User: How does this nanobody sit on its target, a 4Fe-4S Wbl-type domain-containing protein from Corynebacterium?

Target: MTWAARARCGGDPRPWDLDTYRTRGDAETACRLVCRGCPVIADCATDAADAGDAYVIRAGVCLWPGTAAGRQRPEDTRRLHSIAHQHRQDT

Starting design: EVQLVESGGGLVQAGGSLRLSCAASGSTLSDYSTRWYRQAPGKQRELVASISFDGRLRYVDSVKGRFTISRDNAENTLYLQMNSLKPEDTAVYYCWDIGSYYYGPNYWGQGTQVTVSS

Folding the sequences together gives this model.
């Protein structure tokens, strides 16, 4: 995927791994910050929703899974689609 | 450059055991969080188990007590020991590591099929 090569998280991906942060508060702060200025947010959000990613930061969203199934929550999927729509020219 | 190759799947009777392996190249598994996911036909991929970079373990509730994730840093290999297998564990199992997220269009390997018959 050529869009992935242009993402801000190229190089060291650890800031986008939710396991990096010791508290939920620190993770939520990171989710607001680490994707700012990324040129490919629409592609990232679409890919994250399609893949059902969990336990990572995608397109500025903290993707905490439900405890029972480990799957992306439906409200996060909806939010990712909304973000992709808002940023459509990033593709 | 980064490759994750899963193996160890197969057909097994309910109650049986399998050990999955994930050999990594181009990435050092101990530098990153590494995980097992699974995907059954027609379902969304779901997390099964993870080891964080600093060794914290996580399991989904449906596999706790039955599955054990481990990592051999010297062999750069991730394992999943699956005991007391159930038909609902039937899926393709994928390993994943945050470092591989960037290095290719297919962060996911081919996976390894686990089929549990009743």
């Amino acid at each position: 995927m050529t869009w992935a090569a242009r993402a801000r998280c190229g190089g060291d991906p650890r800031p986008w791994d939710l396991d990096t942060y010791r508290t939920r508060g620190d993770a939520e702060t990171a989710c607001r910050l680490v994707c700012r200025g990324c040129p490919v947010i629409a592609d990232c959000a679409t890919d994250a929703a399609d893949a059902g990613d969990a336990y990572v930061i995608r397109a500025g969203v903290c993707l905490w899974p439900g405890t029972a199934a480990g799957r992306q929550r439906p409200e996060d999927t909806r939010r990712l689609h909304s973000i992709a729509h808002q940023h459509r020219q990033d593709t | 450059e980064v490759q994750l190759v899963e193996s160890g799947g197969g057909l097994v009777q309910a109650g049986g055991s399998l050990r999955l392996s994930c050999a990594a190249s181009g990435s050092t598994l101990s530098d990153y969080s590494t995980r097992w996911y699974r995907q059954a036909p027609g379902k969304q991929r779901e997390l099964v188990a993870s080891i964080s970079f600093d060794g914290r373990l996580r399991y989904v509730d449906s596999v706790k007590g039955r599955f054990t994730i481990s990592r051999d840093n010297a062999e750069n290999t991730l394992y999943l020991q699956m005991n007391s297998l159930k038909p609902e564990d039937t899926a393709v199992y994928y390993c994943w590591d945050i470092g591989s997220y960037y290095y290719g269009p297919n962060y996911w390997g081919q996976g390894t099929q686990v089929t549990v018959s009743s």

Advisor: All structures and binding changes here are computational predictions, not observations. With each chain numbered sequentially, binder Arg35 forms salt bridges with target Asp17 and Asp19, and CDR2 lies beside Asp19. CDR3 spreads over target Pro13 and reaches Asp53 and Arg58, while the framework meets target Tyr55, Gly70 and Arg71. Replacements always refer to the binder.

User: Ile98 in CDR3 rests against target Pro13 and Asp17. Does the p.Ile98Tyr mutant lose or gain affinity relative to the start?

Advisor: It loses predicted affinity, so the start remains the running best. Its placement is uncertain, but a tyrosine ring may be too bulky here.

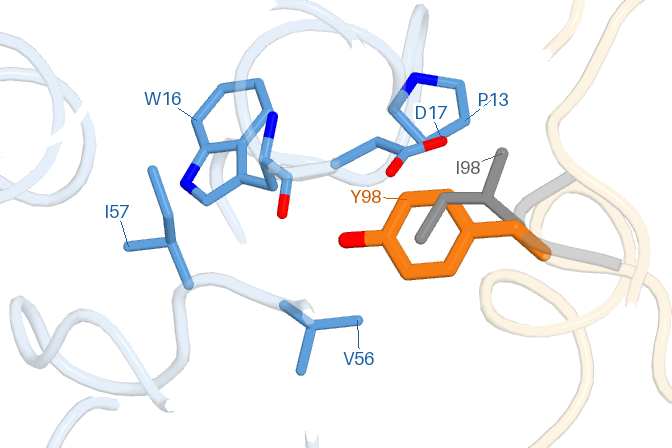
The p.Ile98Tyr site, with the old side chain gray, the new one orange, and target residues including Pro13 and Asp17 blue. Throughout, dashed lines are the polar contacts of just the one model drawn; the discussion ignores those that don't recur across predictions.

User: Besides its salt bridges, Arg35 in CDR1 touches target Tyr55 and hydrogen-bonds to its backbone. Tyr102 in CDR3 covers target Cys9, Gly10 and Pro13. How's binding affected by p.Arg35Tyr with p.Tyr102Phe?

Advisor: Very negatively in the prediction, which offers no dependable structure. Losing the positive charge beside two aspartates is the likelier cause, though neither replacement is tested alone.

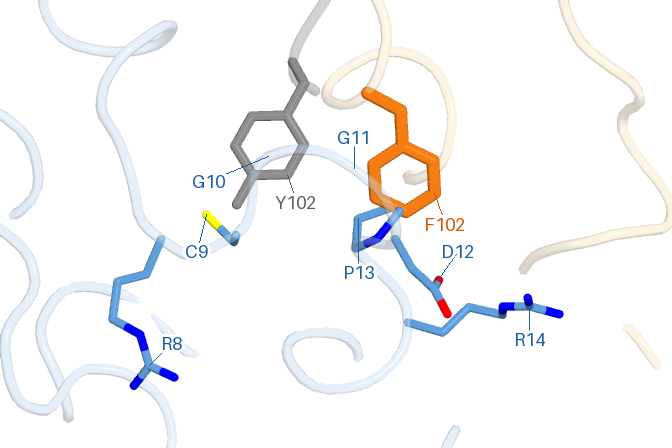
The p.Tyr102Phe replacement, overlaid on the earlier pose near target Cys9, Gly10 and Pro13.

User: Tyr101 in CDR3 hydrogen-bonds to target Asp53 and Arg58, and leans on that arginine. Identify the impact of p.Tyr101Asp on binding strength.

Advisor: Predicted binding strength decreases. The new contacts are unclear, but aspartate lacks the ring's reach and could repel target Asp53.

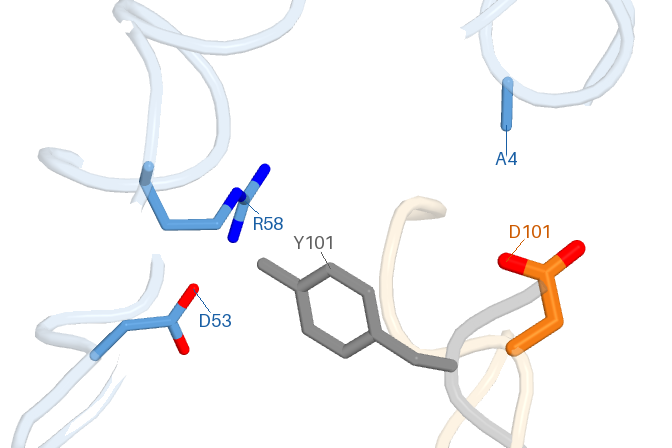
The p.Tyr101Asp site with target Ala4, Asp53 and Arg58.

User: Tyr107 in CDR3 has no consistent contact with the target. Tag p.Tyr107Leu as better, worse or a tie.

Advisor: A predicted tie, so it isn't kept. Leucine doesn't engage the target either, which probably explains the indifference.

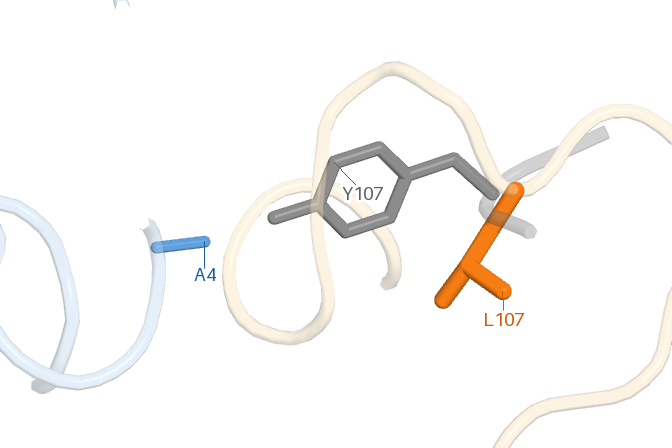
The p.Tyr107Leu site with target Ala4.

User: Back to binder Tyr102, over target Cys9, Gly10 and Pro13. Does p.Tyr102Glu lose or gain affinity?

Advisor: Neither, as modelled, and tyrosine stays. Glutamate only grazes target Gly10, suggesting the ring's packing is dispensable in this design.

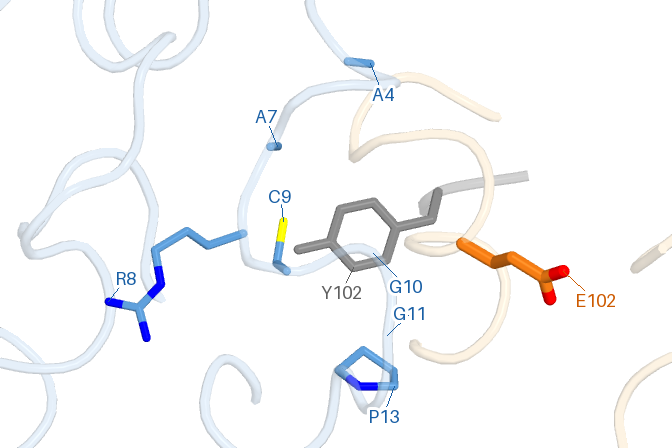
The p.Tyr102Glu site with target Cys9, Gly10 and Pro13.

User: Ser52 in CDR2 sits against target Asp19. How's binding affected by p.Ser52Asp?

Advisor: Negatively, the prediction says. No reliable arrangement emerges, but neighboring carboxylates would plausibly repel each other.

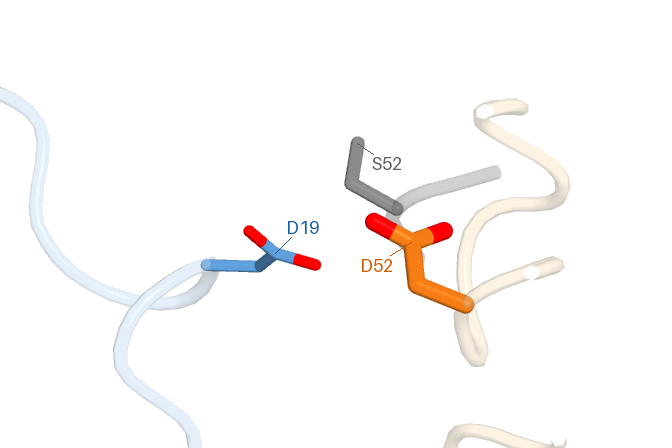
The p.Ser52Asp site with target Asp19.

User: Identify the impact of p.Ser52Leu, at that same contact with target Asp19.

Advisor: Computed binding strength is essentially unaffected. Leucine still touches Asp19, although binder Arg35 stops packing against target Tyr55. There seems to be room for a larger neutral side chain, without net benefit.

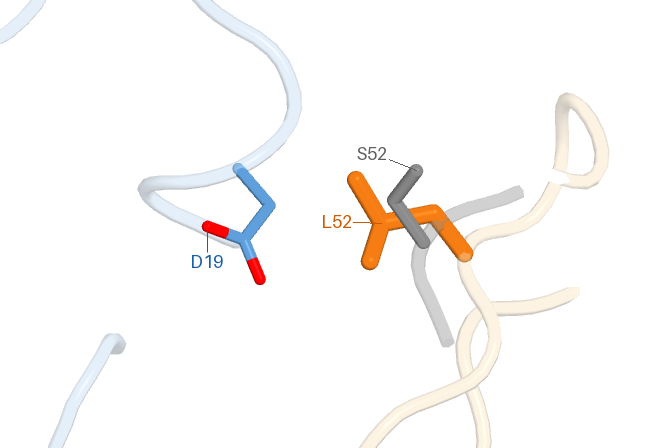
The p.Ser52Leu replacement beside target Asp19.

User: And p.Ser52His, again replacing the serine against target Asp19: better, worse or a tie?

Advisor: A predicted tie, so serine stays. Histidine keeps the contact and adds a hydrogen bond to the Asp19 backbone, which may only repay the cost of displacing water.

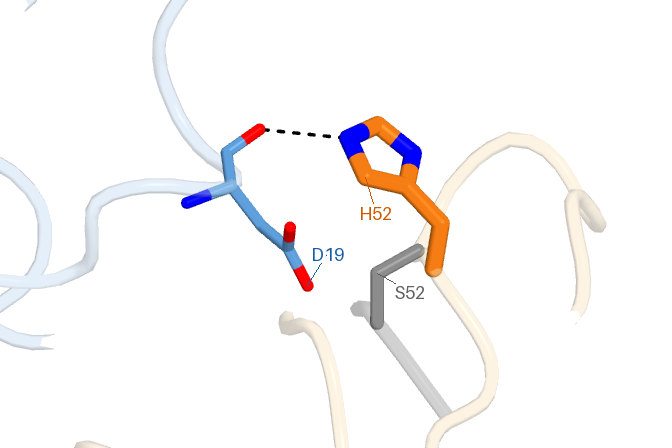
The p.Ser52His replacement beside target Asp19.

User: Does p.Tyr102Asp, removing the ring from target Cys9, Gly10 and Pro13, lose or gain affinity?

Advisor: It loses predicted affinity, and its binding geometry is unresolved. Since glutamate is tolerated, neither charge nor ring loss alone explains this. Perhaps the shorter aspartate holds its charge awkwardly close to the loop backbone.

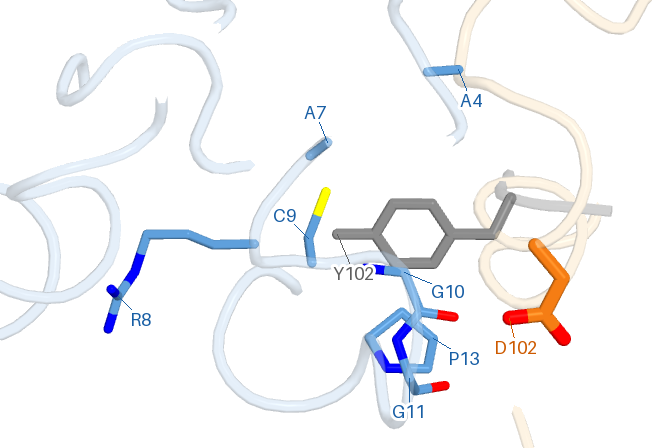
The p.Tyr102Asp site with target Cys9, Gly10 and Pro13.

User: Binder Arg35 pairs with target Asp17 and Asp19, and binder Tyr102 lies by target Pro13. How's binding affected by p.Arg35Trp with p.Tyr102Lys?

Advisor: Very negatively, as computed, with no trustworthy placement. Tryptophan cannot replace the salt bridges, a likely cause, although the lysine may contribute.

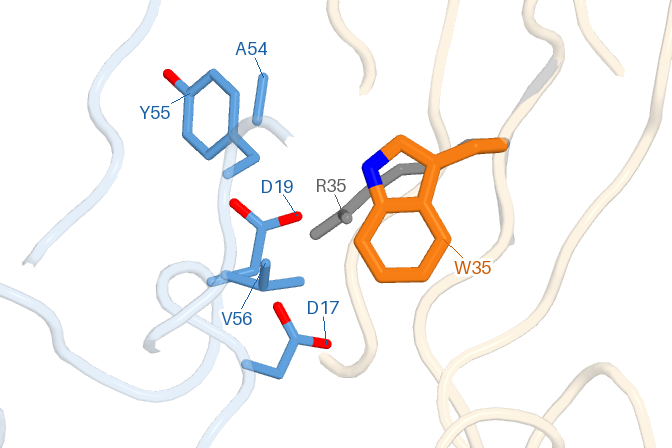
The p.Arg35Trp replacement, overlaid on the earlier pose near target Asp17, Asp19 and Tyr55.

User: Ser33 in CDR1 hydrogen-bonds to target Asp17, a partner it shares with binder Arg35. Identify the impact of p.Ser33Arg with p.Arg35Glu.

Advisor: Predicted binding strength decreases sharply. The structure is uncertain, but glutamate probably faces the target's aspartates, and a nearby arginine apparently cannot compensate. The start is still the running best.

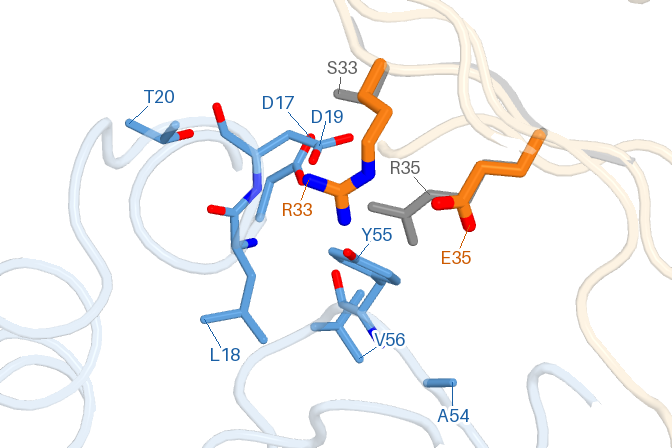
The p.Ser33Arg and p.Arg35Glu replacements, overlaid on the earlier pose near target Asp17 and Asp19.

User: Tyr103 in CDR3 just brushes target Gly11. Tag p.Tyr103Asn as better, worse or a tie.

Advisor: Better in the prediction, making this mutant the running best. Asn103 has no persistent contact itself. However, binder Ile98 gains target Trp16, binder Tyr101 shifts its packing from target Arg58 to Pro13 and Trp16, and binder Tyr32 leaves Pro13. Removing a little-used ring may let the loop settle differently.

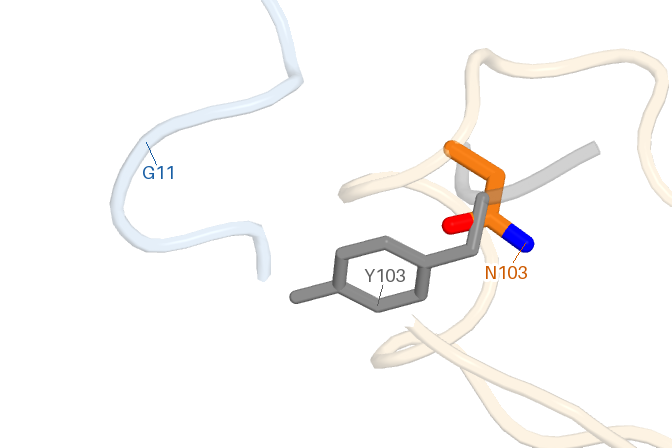
The p.Tyr103Asn site with target Gly11.

User: In this design, Asn106 in CDR3 touches target Trp3. Does p.Asn106Tyr lose or gain affinity relative to the running best?

Advisor: It loses modelled affinity. Tyrosine reaches target Trp3 and Asp47, and binder Tyr32 regains target Pro13. But binder Ile98 loses target Trp16, and binder Pro105 loses a backbone hydrogen bond to target Arg58. Fitting the ring may displace the rest of this loop.

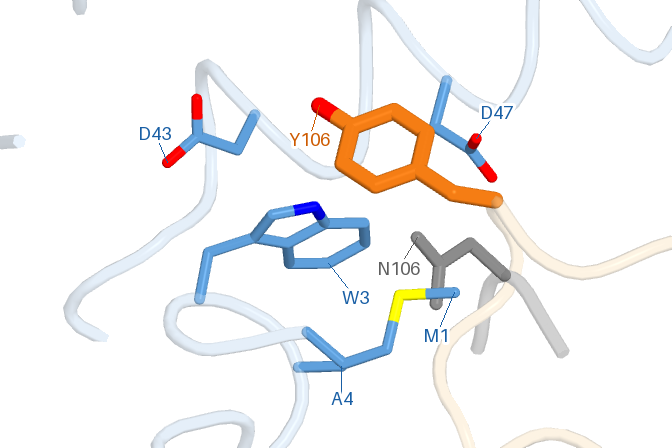
The p.Asn106Tyr site with target Trp3 and Asp47.

User: Binder Tyr101 now nestles against target Cys9, Pro13 and Trp16, hydrogen-bonding to the backbone of target Ile57. How's binding affected by p.Tyr101Gln?

Advisor: Negatively, by prediction. Glutamine lies against target Arg58 instead, and among other shifts, binder Tyr102 trades target Gly11 for Cys9. With aspartate also unfavorable, position 101 appears to need tyrosine's broad ring or its reach.

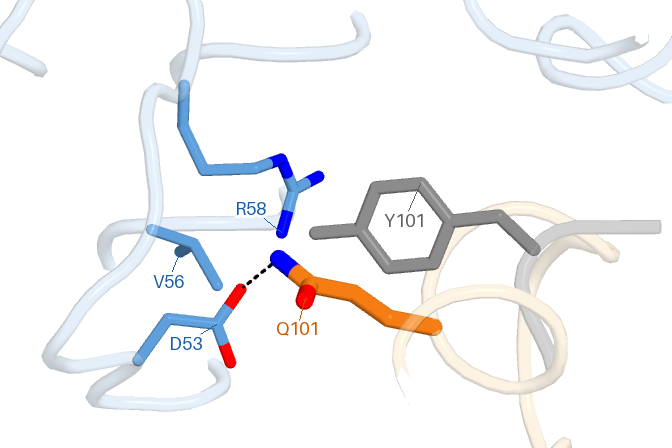
The p.Tyr101Gln site near target Asp53, Val56 and Arg58, with the old binder overlaid on the new pose.

User: Binder Ile98 contacts target Pro13, Arg14, Trp16 and Asp17, while binder Gly99 skims Pro13. Identify the impact of p.Ile98Thr with p.Gly99Asn.

Advisor: Predicted binding strength increases greatly, and both join Asn103 in the running best. Thr98 packs against target Pro13 and Asp17 and hydrogen-bonds to the latter, while Asn99 only brushes target Gly11 and Pro13. Binder Tyr101 leaves target Cys9, Pro13 and Trp16 and again hydrogen-bonds to target Asp53. A hydroxyl plausibly suits Asp17 better than hydrocarbon does, but replacing glycine could also stiffen the loop, so neither gets sole credit.

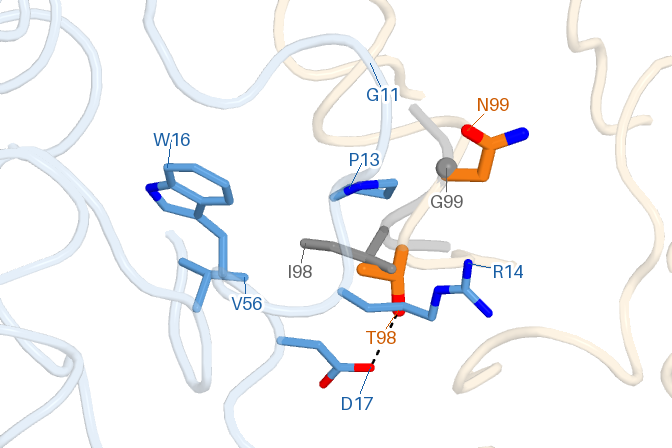
The p.Ile98Thr and p.Gly99Asn sites with target Gly11, Pro13 and Asp17.

User: Binder Asn106 now hydrogen-bonds to target Asp47. Tag p.Asn106Tyr on this background as better, worse or a tie.

Advisor: Better, as predicted, and it is carried forward. The ring lies against target Trp3, Ala4, Cys9 and Arg58. Binder Pro105 gains target Ala4, though binder Ser33 stops packing against target Asp19. The same replacement hurts without Thr98 and Asn99, so that pair may make room for it, perhaps by moving binder Tyr101 away from Cys9.

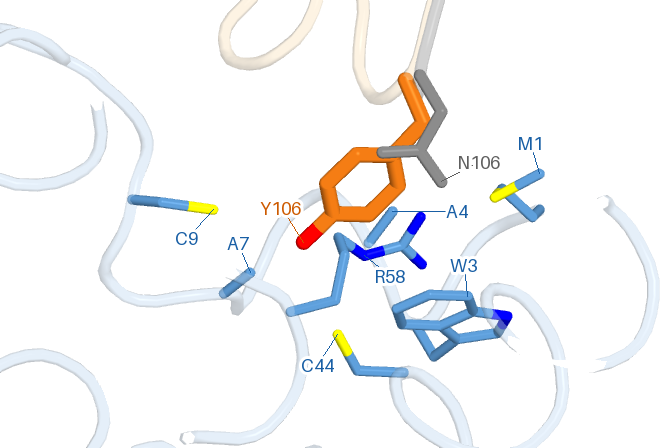
The p.Asn106Tyr site with target Trp3, Ala4, Cys9 and Arg58.

User: Binder Thr98 holds target Pro13 and Asp17. Binder Asn103 now touches target Gly10 and Gly11, hydrogen-bonding to the Gly11 backbone. Does p.Thr98Arg with p.Asn103Tyr lose or gain affinity?

Advisor: It loses much predicted affinity, and neither replacement is kept. Arg98 meets target Pro13 and Trp16 without bonding to Asp17, and Tyr103 finds no lasting partner. The salt bridge between binder Arg45 and target Asp53 also disappears. Two bulky residues probably disrupt a close polar fit, though their shares cannot be separated.

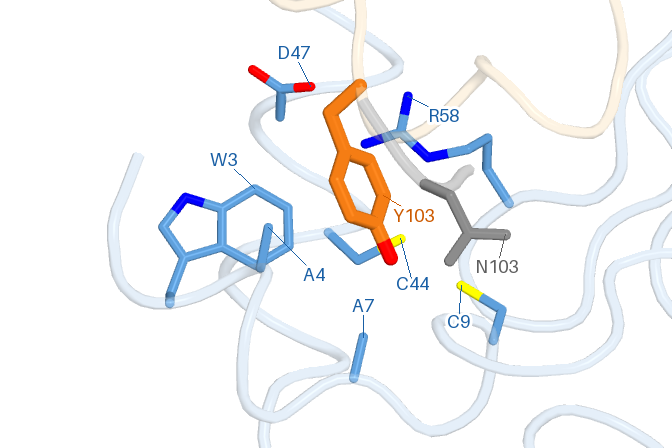
The p.Asn103Tyr replacement, with target Trp3, Cys9 and Arg58 drawn and the old binder overlaid on the new pose.

User: Which design comes out best overall?

Advisor: The one carrying p.Ile98Thr, p.Gly99Asn, p.Tyr103Asn and p.Asn106Tyr. It is predicted to bind far better than the start, with a confidently modelled interface.

Final design: EVQLVESGGGLVQAGGSLRLSCAASGSTLSDYSTRWYRQAPGKQRELVASISFDGRLRYVDSVKGRFTISRDNAENTLYLQMNSLKPEDTAVYYCWDTNSYYNGPYYWGQGTQVTVSS

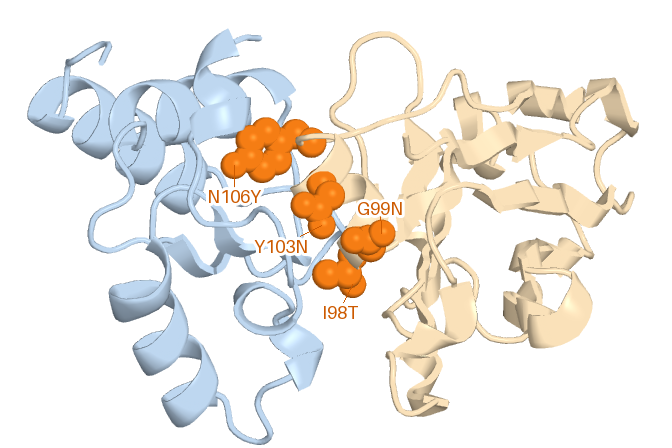
The final complex, with the target pale blue, the binder pale orange, and side chains that differ from the start as orange spheres.

User: What does this target want from a binder?

Advisor: The predictions favor positive charge and hydrogen-bond donors facing target Asp17 and Asp19, supplied by binder Arg35, Ser33 and Thr98, the last introduced alongside Asn99. They also favor tyrosine at binder position 101, beside target Asp53 and Arg58, and the smaller, polar asparagine at 103. Tyrosine at 106 helps against target Trp3 and its surroundings, but only with Thr98 and Asn99 present. The binder's framework adds contacts untested by replacement, including Glu46 with target Arg71 and Leu47 with target Tyr55.

Binder positions 52, 102 and 107 tolerate some variety. The predictions argue against aspartate at 52, 101 or 102, glutamine at 101, and bulky residues at 98. They also favor keeping Arg35: every mutant lacking it fares far worse, although each carries a second replacement.